Client: The site on this molybdopterin-binding oxidoreductase from Beijerinckiaceae mixes greasy side chains with charged ones, across strands, short helices and loops. How can a 63-residue minibinder cover the first kind while accommodating the second?

The target is: MRFSVALISLALLAASPSQADEANVSVALTGLDGQAGAVTLDELAALPRATVSAEQHGAAHAFEGALLTDILARVGAPSGKAIHGAEMTDVIIVEARDGYKIALDLAGTDATIRKDRVILADRMDGAPIGPETGPFRLVVEGDLRPARSVRMVKQIRLERLH

The starting binder is: SEYEARVEALFHRVVGELGEVLIREGELSPETKRLFREAARAYDEGDYRRLEAALERLAEFAR

Consultant: Its first helix lies across the target's strands, while its second meets the target's Gly85, Met88, Thr89, Leu161 and His162. All structures and outcomes here are computed, not measured.

Client: Take G19A/Y43F. The binder's Gly19 grazes the target's Val91, Ile93, Ala103 and Leu161, and its Tyr43 rests on Met88.

Consultant: The pair ranks far lower than the start, and no reliable complex emerges. Either the added methyl or the missing hydroxyl could be responsible.

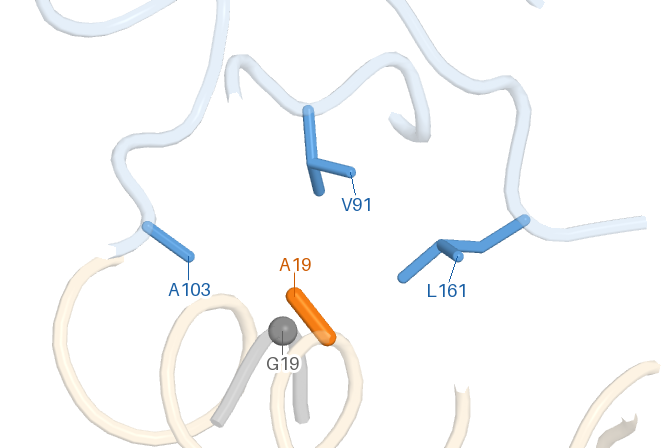
G19A near the target's Val91, Ala103 and Leu161, with the old side chain gray, the new one orange and target residues blue. Dashes in these pictures mark polar contacts in a single prediction; a bond that most other predictions lack is treated as absent in the text.

Client: What about L18N? Leu18, in the binder's first helix, only brushes the target's Leu161.

Consultant: It is predicted to impair binding severely, leaving the placement uncertain. With so little target contact, the leucine may mainly support the binder's own fold, a job that suits polar asparagine poorly.

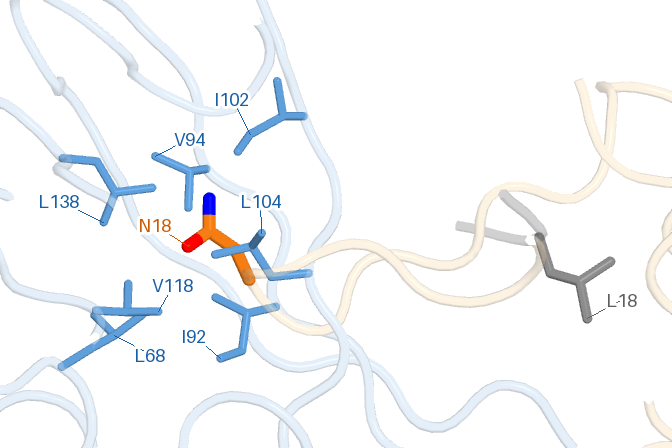
L18N laid onto the earlier pose, with target residues including Ile92, Val94 and Ile102.

Client: And G16A? Gly16, on the same helix, lightly touches the target's Ala103.

Consultant: That ranks far higher and becomes the best design so far. Ala16 grazes Ala103 and Asp105, while the binder's Phe11 and Val15 gain packing on the target's Thr89, and its Glu20 on Ala103. Alanine favors a helix more than glycine does, so it probably steadies this stretch and seats its neighbors better.

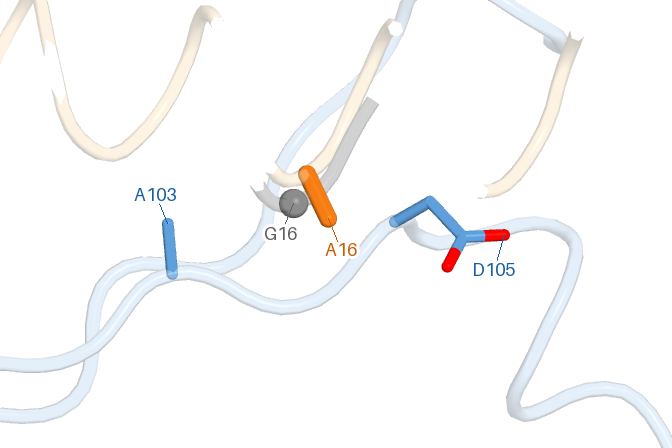
G16A beside the target's Ala103 and Asp105.

Client: With Ala16 carried forward, how does L18M/A40L fare? Leu18 skims the target's Leu161, and Ala40, in the second helix, sits against its Gly85.

Consultant: It is inferior by the score. Met18 still skims Leu161, and Leu40 reaches the target's Ala86, Thr89 and His162. However, the binder's Tyr43 leaves His84, and its Asp44 loses a hydrogen bond to the Gly85 backbone. Bulk at 40 may push the helix away, though methionine could share the blame.

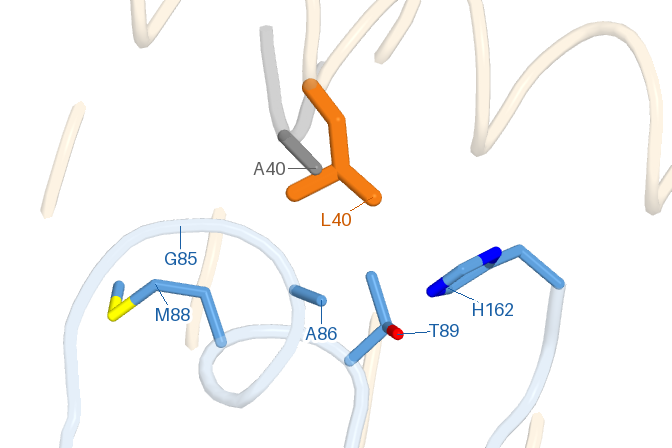
A40L among the target's Gly85, Ala86, Thr89 and His162.

Client: Consider L22I/K33E. The binder's Leu22 lies against the target's Glu159, and its Lys33 against His162.

Consultant: This trial ranks far lower. Ile22 shifts to Leu161, Glu33 stays on His162, and the binder's His12 gains Gly108, but the packing that came with Ala16 disappears. Branching near the backbone at 22 or the charge reversal at 33 might unsettle the fit.

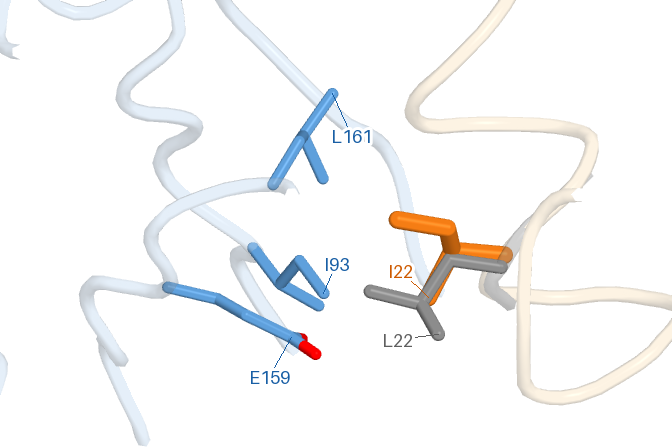
L22I with the target's Ile93, Glu159 and Leu161.

Client: What does I23K do? Ile23, in the first helix, nestles against the target's Ile93, Lys101, Ile102 and Ala103.

Consultant: Predicted binding is badly impaired, with no dependable pose. Lysine brings a positive charge to a largely nonpolar patch beside Lys101, which probably makes it a poor substitute.

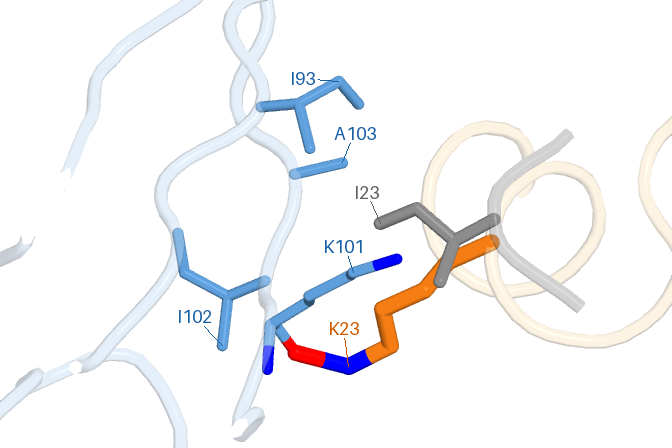
I23K against the target's Ile93, Lys101, Ile102 and Ala103.

Client: And I23W, replacing that same isoleucine on that patch?

Consultant: Far inferior by the score, and again the binder finds no convincing position. Tryptophan is hydrophobic but much larger, so the patch seems to need a compact shape as well as a nonpolar surface.

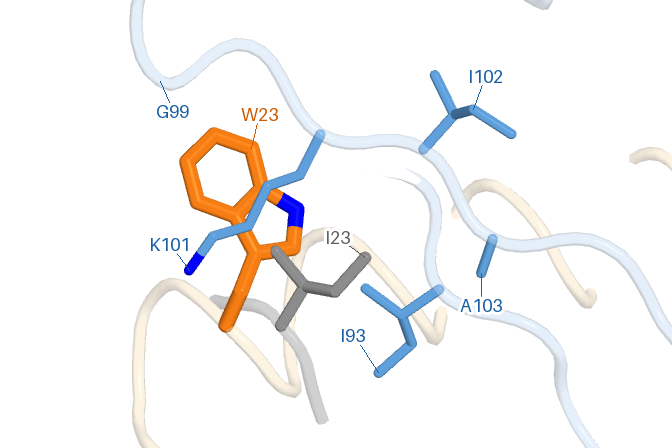
I23W near the target's Ile93, Lys101, Ile102 and Ala103.

Client: How about V15Y? The binder's Val15 contacts the target's Thr89 and Asp105.

Consultant: It ranks far below the best design so far, and the complex cannot be modelled with confidence. An aromatic ring likely needs more room than there is between helix and target.

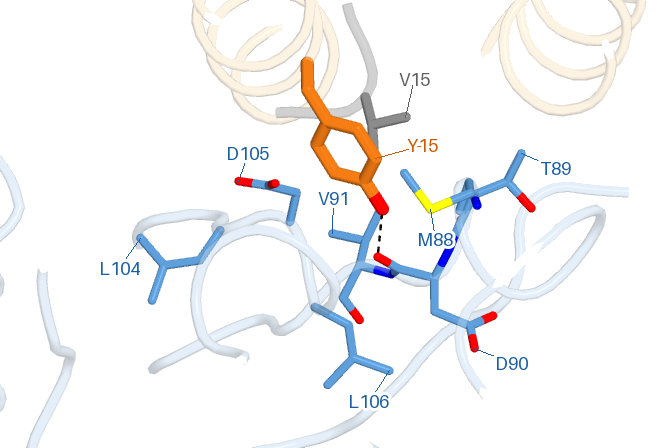
V15Y with the target's Met88, Thr89, Val91 and Asp105.

Client: Then V15I, for the same valine between Thr89 and Asp105?

Consultant: This too is predicted to impair binding greatly. Ile15 keeps Asp105 but loses Thr89. Although the binder's His12 gains Gly108 and its Asp44 gains His84, packing is lost between Phe11 and Thr89, Glu20 and Ala103, and Phe36 and His162. Apparently a single extra carbon is enough to shift the binder.

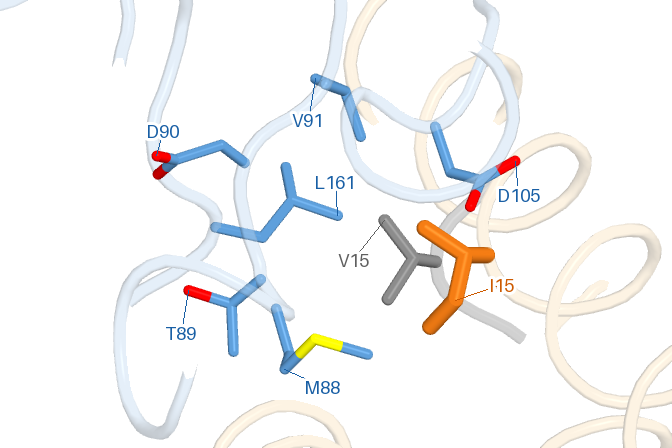
V15I with the target's Thr89, Val91 and Asp105.

Client: What happens with E20L? The binder's Glu20 packs against the target's Ala103 and hydrogen-bonds to its backbone.

Consultant: The design ranks far lower. Leu20 still touches Ala103, but the hydrogen bond is gone, and the binder's Ala40 comes off Gly85. The exposed backbone here probably needs a polar partner, which leucine's side chain cannot be.

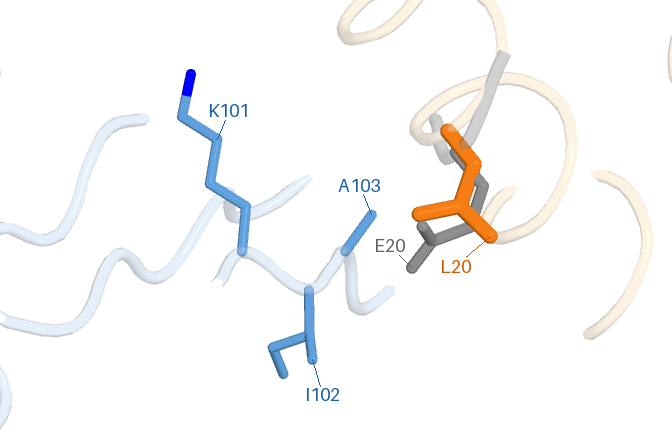
E20L beside the target's Lys101, Ile102 and Ala103.

Client: And D44S? Asp44, on the second helix, hydrogen-bonds to the backbone of the target's Gly85.

Consultant: By the score it is far inferior. Ser44 merely brushes His84, Gly85 and Met88, and the first helix loses packing on Thr89 and Ala103. Serine is polar, but seems too short to hold this anchor.

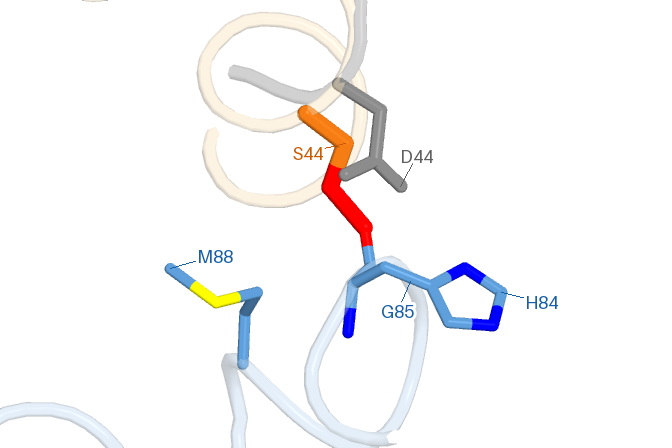
D44S with the old binder laid onto the new pose, near the target's His84, Gly85 and Met88.

Client: Suppose we take A40N, where the binder's alanine sits on the target's Gly85.

Consultant: The prediction is for heavily impaired binding. Asn40 keeps Gly85 and adds a hydrogen bond to His162, while the binder's Tyr43 loses Gly85. As with leucine here, a larger side chain may disturb its neighbors, and a new hydrogen bond need not repay that.

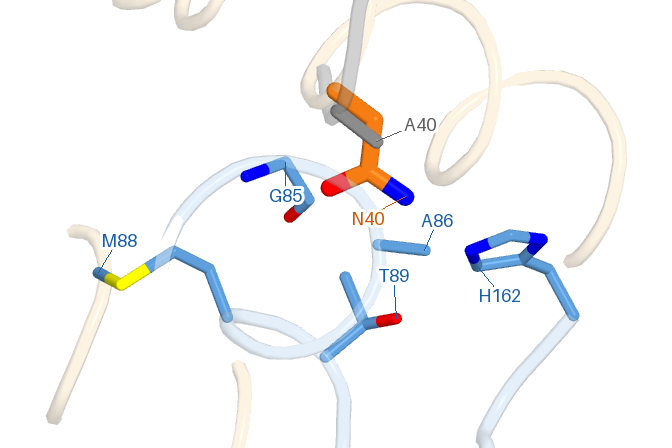
A40N near the target's Gly85 and His162.

Client: What of E20L/L22Y? The binder's Glu20 bonds to the target's Ala103 backbone, and its Leu22 rests on Glu159.

Consultant: Together they rank far lower. Tyr22 packs on Ile93, Glu159 and Leu161 and hydrogen-bonds to Glu159. Leu20 moves to Ile102 without the backbone bond, and the first helix gives up packing on Thr89 and Ala103. E20L is costly alone, so we can only say that tyrosine does not rescue it.

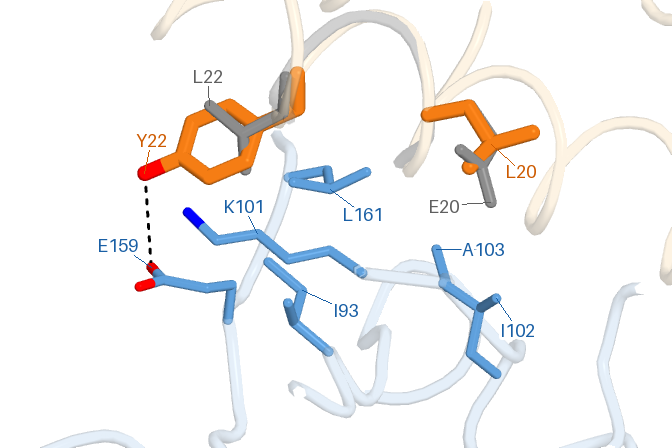
L22Y and E20L with the target's Ile93, Ile102, Ala103, Glu159 and Leu161.

Client: How does F11K/L28F compare? The binder's Phe11 covers the target's Met88 and Thr89, and Leu28, in the loop between helices, touches its Leu161.

Consultant: It is far inferior by the score and yields no trustworthy arrangement. Lysine removes an aromatic partner for methionine, and phenylalanine may crowd the loop, but their effects cannot be separated.

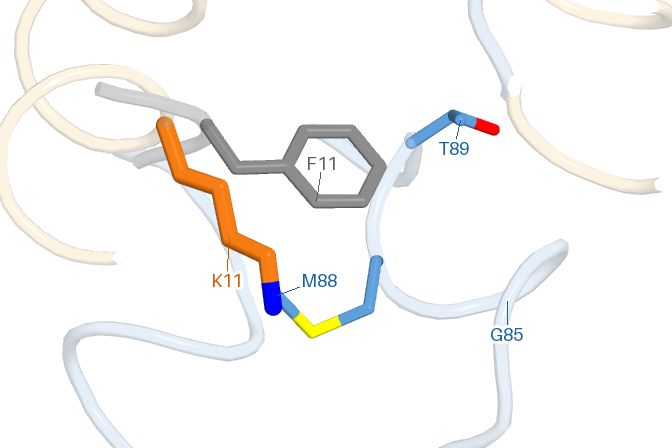
F11K laid onto the earlier pose, by the target's Gly85, Met88 and Thr89.

Client: And G19A without Y43F? The binder's Gly19 now grazes the target's Val91, Ala103 and Leu161.

Consultant: It ranks far lower, with no credible pose, so this replacement is damaging on its own. Unlike position 16, this spot presumably passes too close to the strands to admit a methyl group.

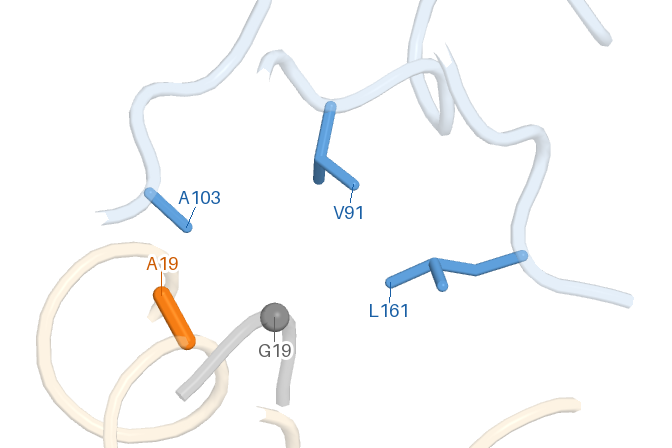
G19A facing the target's Val91, Ala103 and Leu161.

Client: What about L22P, for the binder's leucine on the target's Glu159?

Consultant: A large impairment of binding is predicted, and the docking becomes uncertain. Proline lacks the backbone hydrogen that a helix uses for bonding, so it likely distorts the first helix.

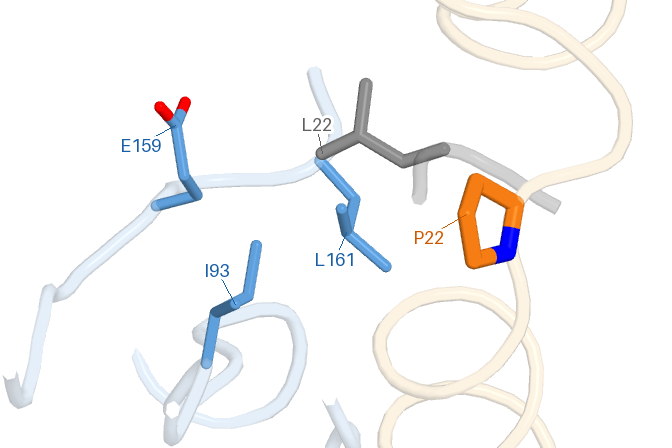
L22P laid onto the earlier pose, near the target's Ile93, Glu159 and Leu161.

Client: Consider V15I/L28P. The binder's Val15 meets the target's Thr89 and Asp105, and its Leu28 meets Leu161.

Consultant: The combination ranks far lower. Ile15 keeps both partners this time, but Pro28 hardly reaches Leu161. The binder's Phe11 loses Thr89, Ile23 loses Ala103, and Phe36 loses His162. V15I could account for the drop unaided, so proline's share is unknown.

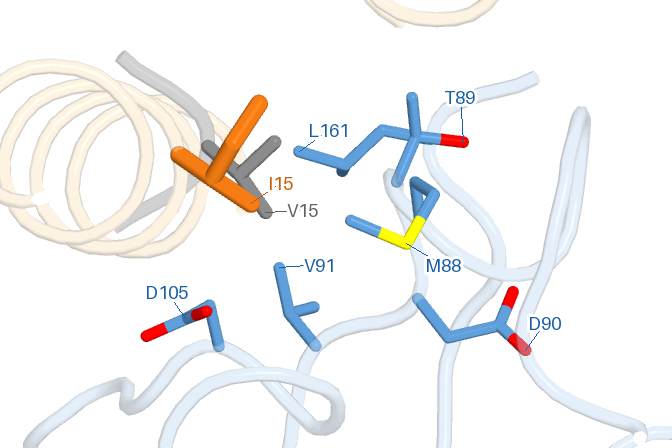
V15I with the target's Thr89, Asp105 and Leu161.

Client: And R37S? Arg37, on the second helix, leans on the target's terminal His162.

Consultant: That is far inferior by the score. Ser37 scarcely touches His162, and the first helix again loses packing on Thr89 and Ala103. Arginine's long reach may brace the whole pose.

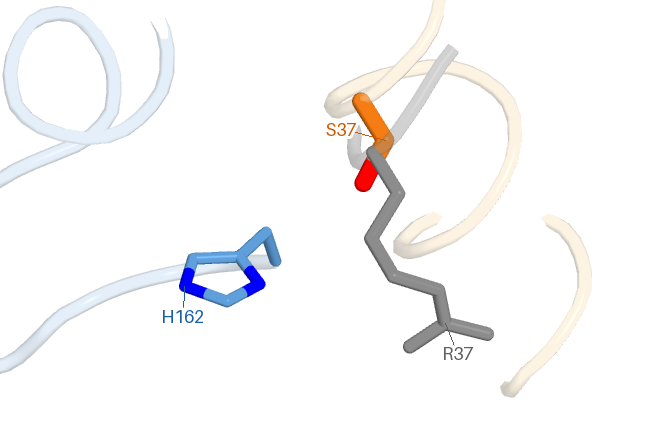
R37S beside the target's His162.

Client: What does H12R/A42S give? The binder's His12 packs on the target's Asp105 and Ala107 and hydrogen-bonds to Asp105. Its Ala42 has no lasting target contact.

Consultant: This is predicted to improve binding, and both replacements are kept. Arg12 loses the hydrogen bond but packs on Asp105, Ala107, Ile113 and Arg114, and the binder's Val15 gains Val91. Ser42 stays clear of the target. Arginine's wider coverage may outweigh its closeness to the like-charged Arg114, although no trial isolates it from the serine.

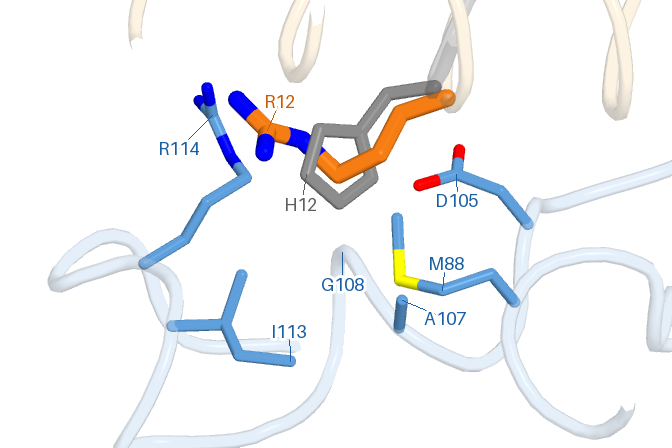
H12R among the target's Asp105, Ala107, Ile113 and Arg114.

Client: Which design comes out best overall?

Consultant: The one carrying H12R/G16A/A42S, which ranks far higher than the start and has a confidently predicted interface.

Its sequence is: SEYEARVEALFRRVVAELGEVLIREGELSPETKRLFREAARSYDEGDYRRLEAALERLAEFAR

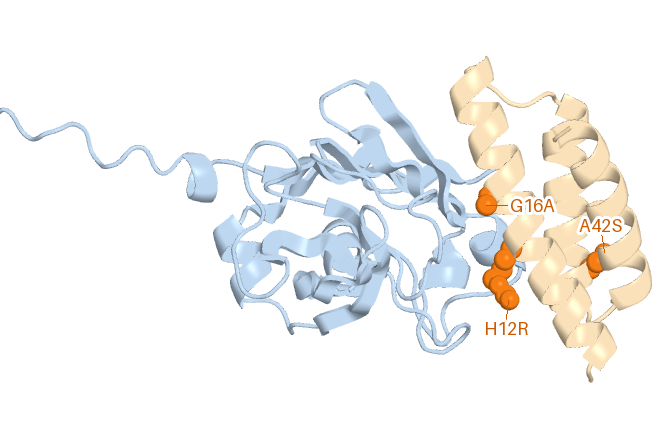
The final complex, with the target pale blue, the binder pale orange and side chains that differ from the start as orange spheres.

Client: So what does this target want from a binder?

Consultant: The predictions favor a closely fitted first helix, with valine at 15, alanine at 16, glycine at 19 and a compact, nonpolar isoleucine at 23. They favor Glu20 and Asp44 as hydrogen-bond partners for the target's backbone at Ala103 and Gly85, a long Arg37 against His162, and a small residue at 40.

The binder's Phe11 and Tyr43 cover Met88, its Leu28 and Phe36 cover Leu161, its Leu22 meets Glu159, and Leu18 probably supports the fold. Arginine at 12 looks useful, with the caveat that it arrives alongside Ser42.

The predictions disfavor added bulk at 15, 19, 23 or 40, lysine at 23, asparagine at 18, proline at 22, and giving up either backbone hydrogen bond, even when a replacement makes new contacts of its own.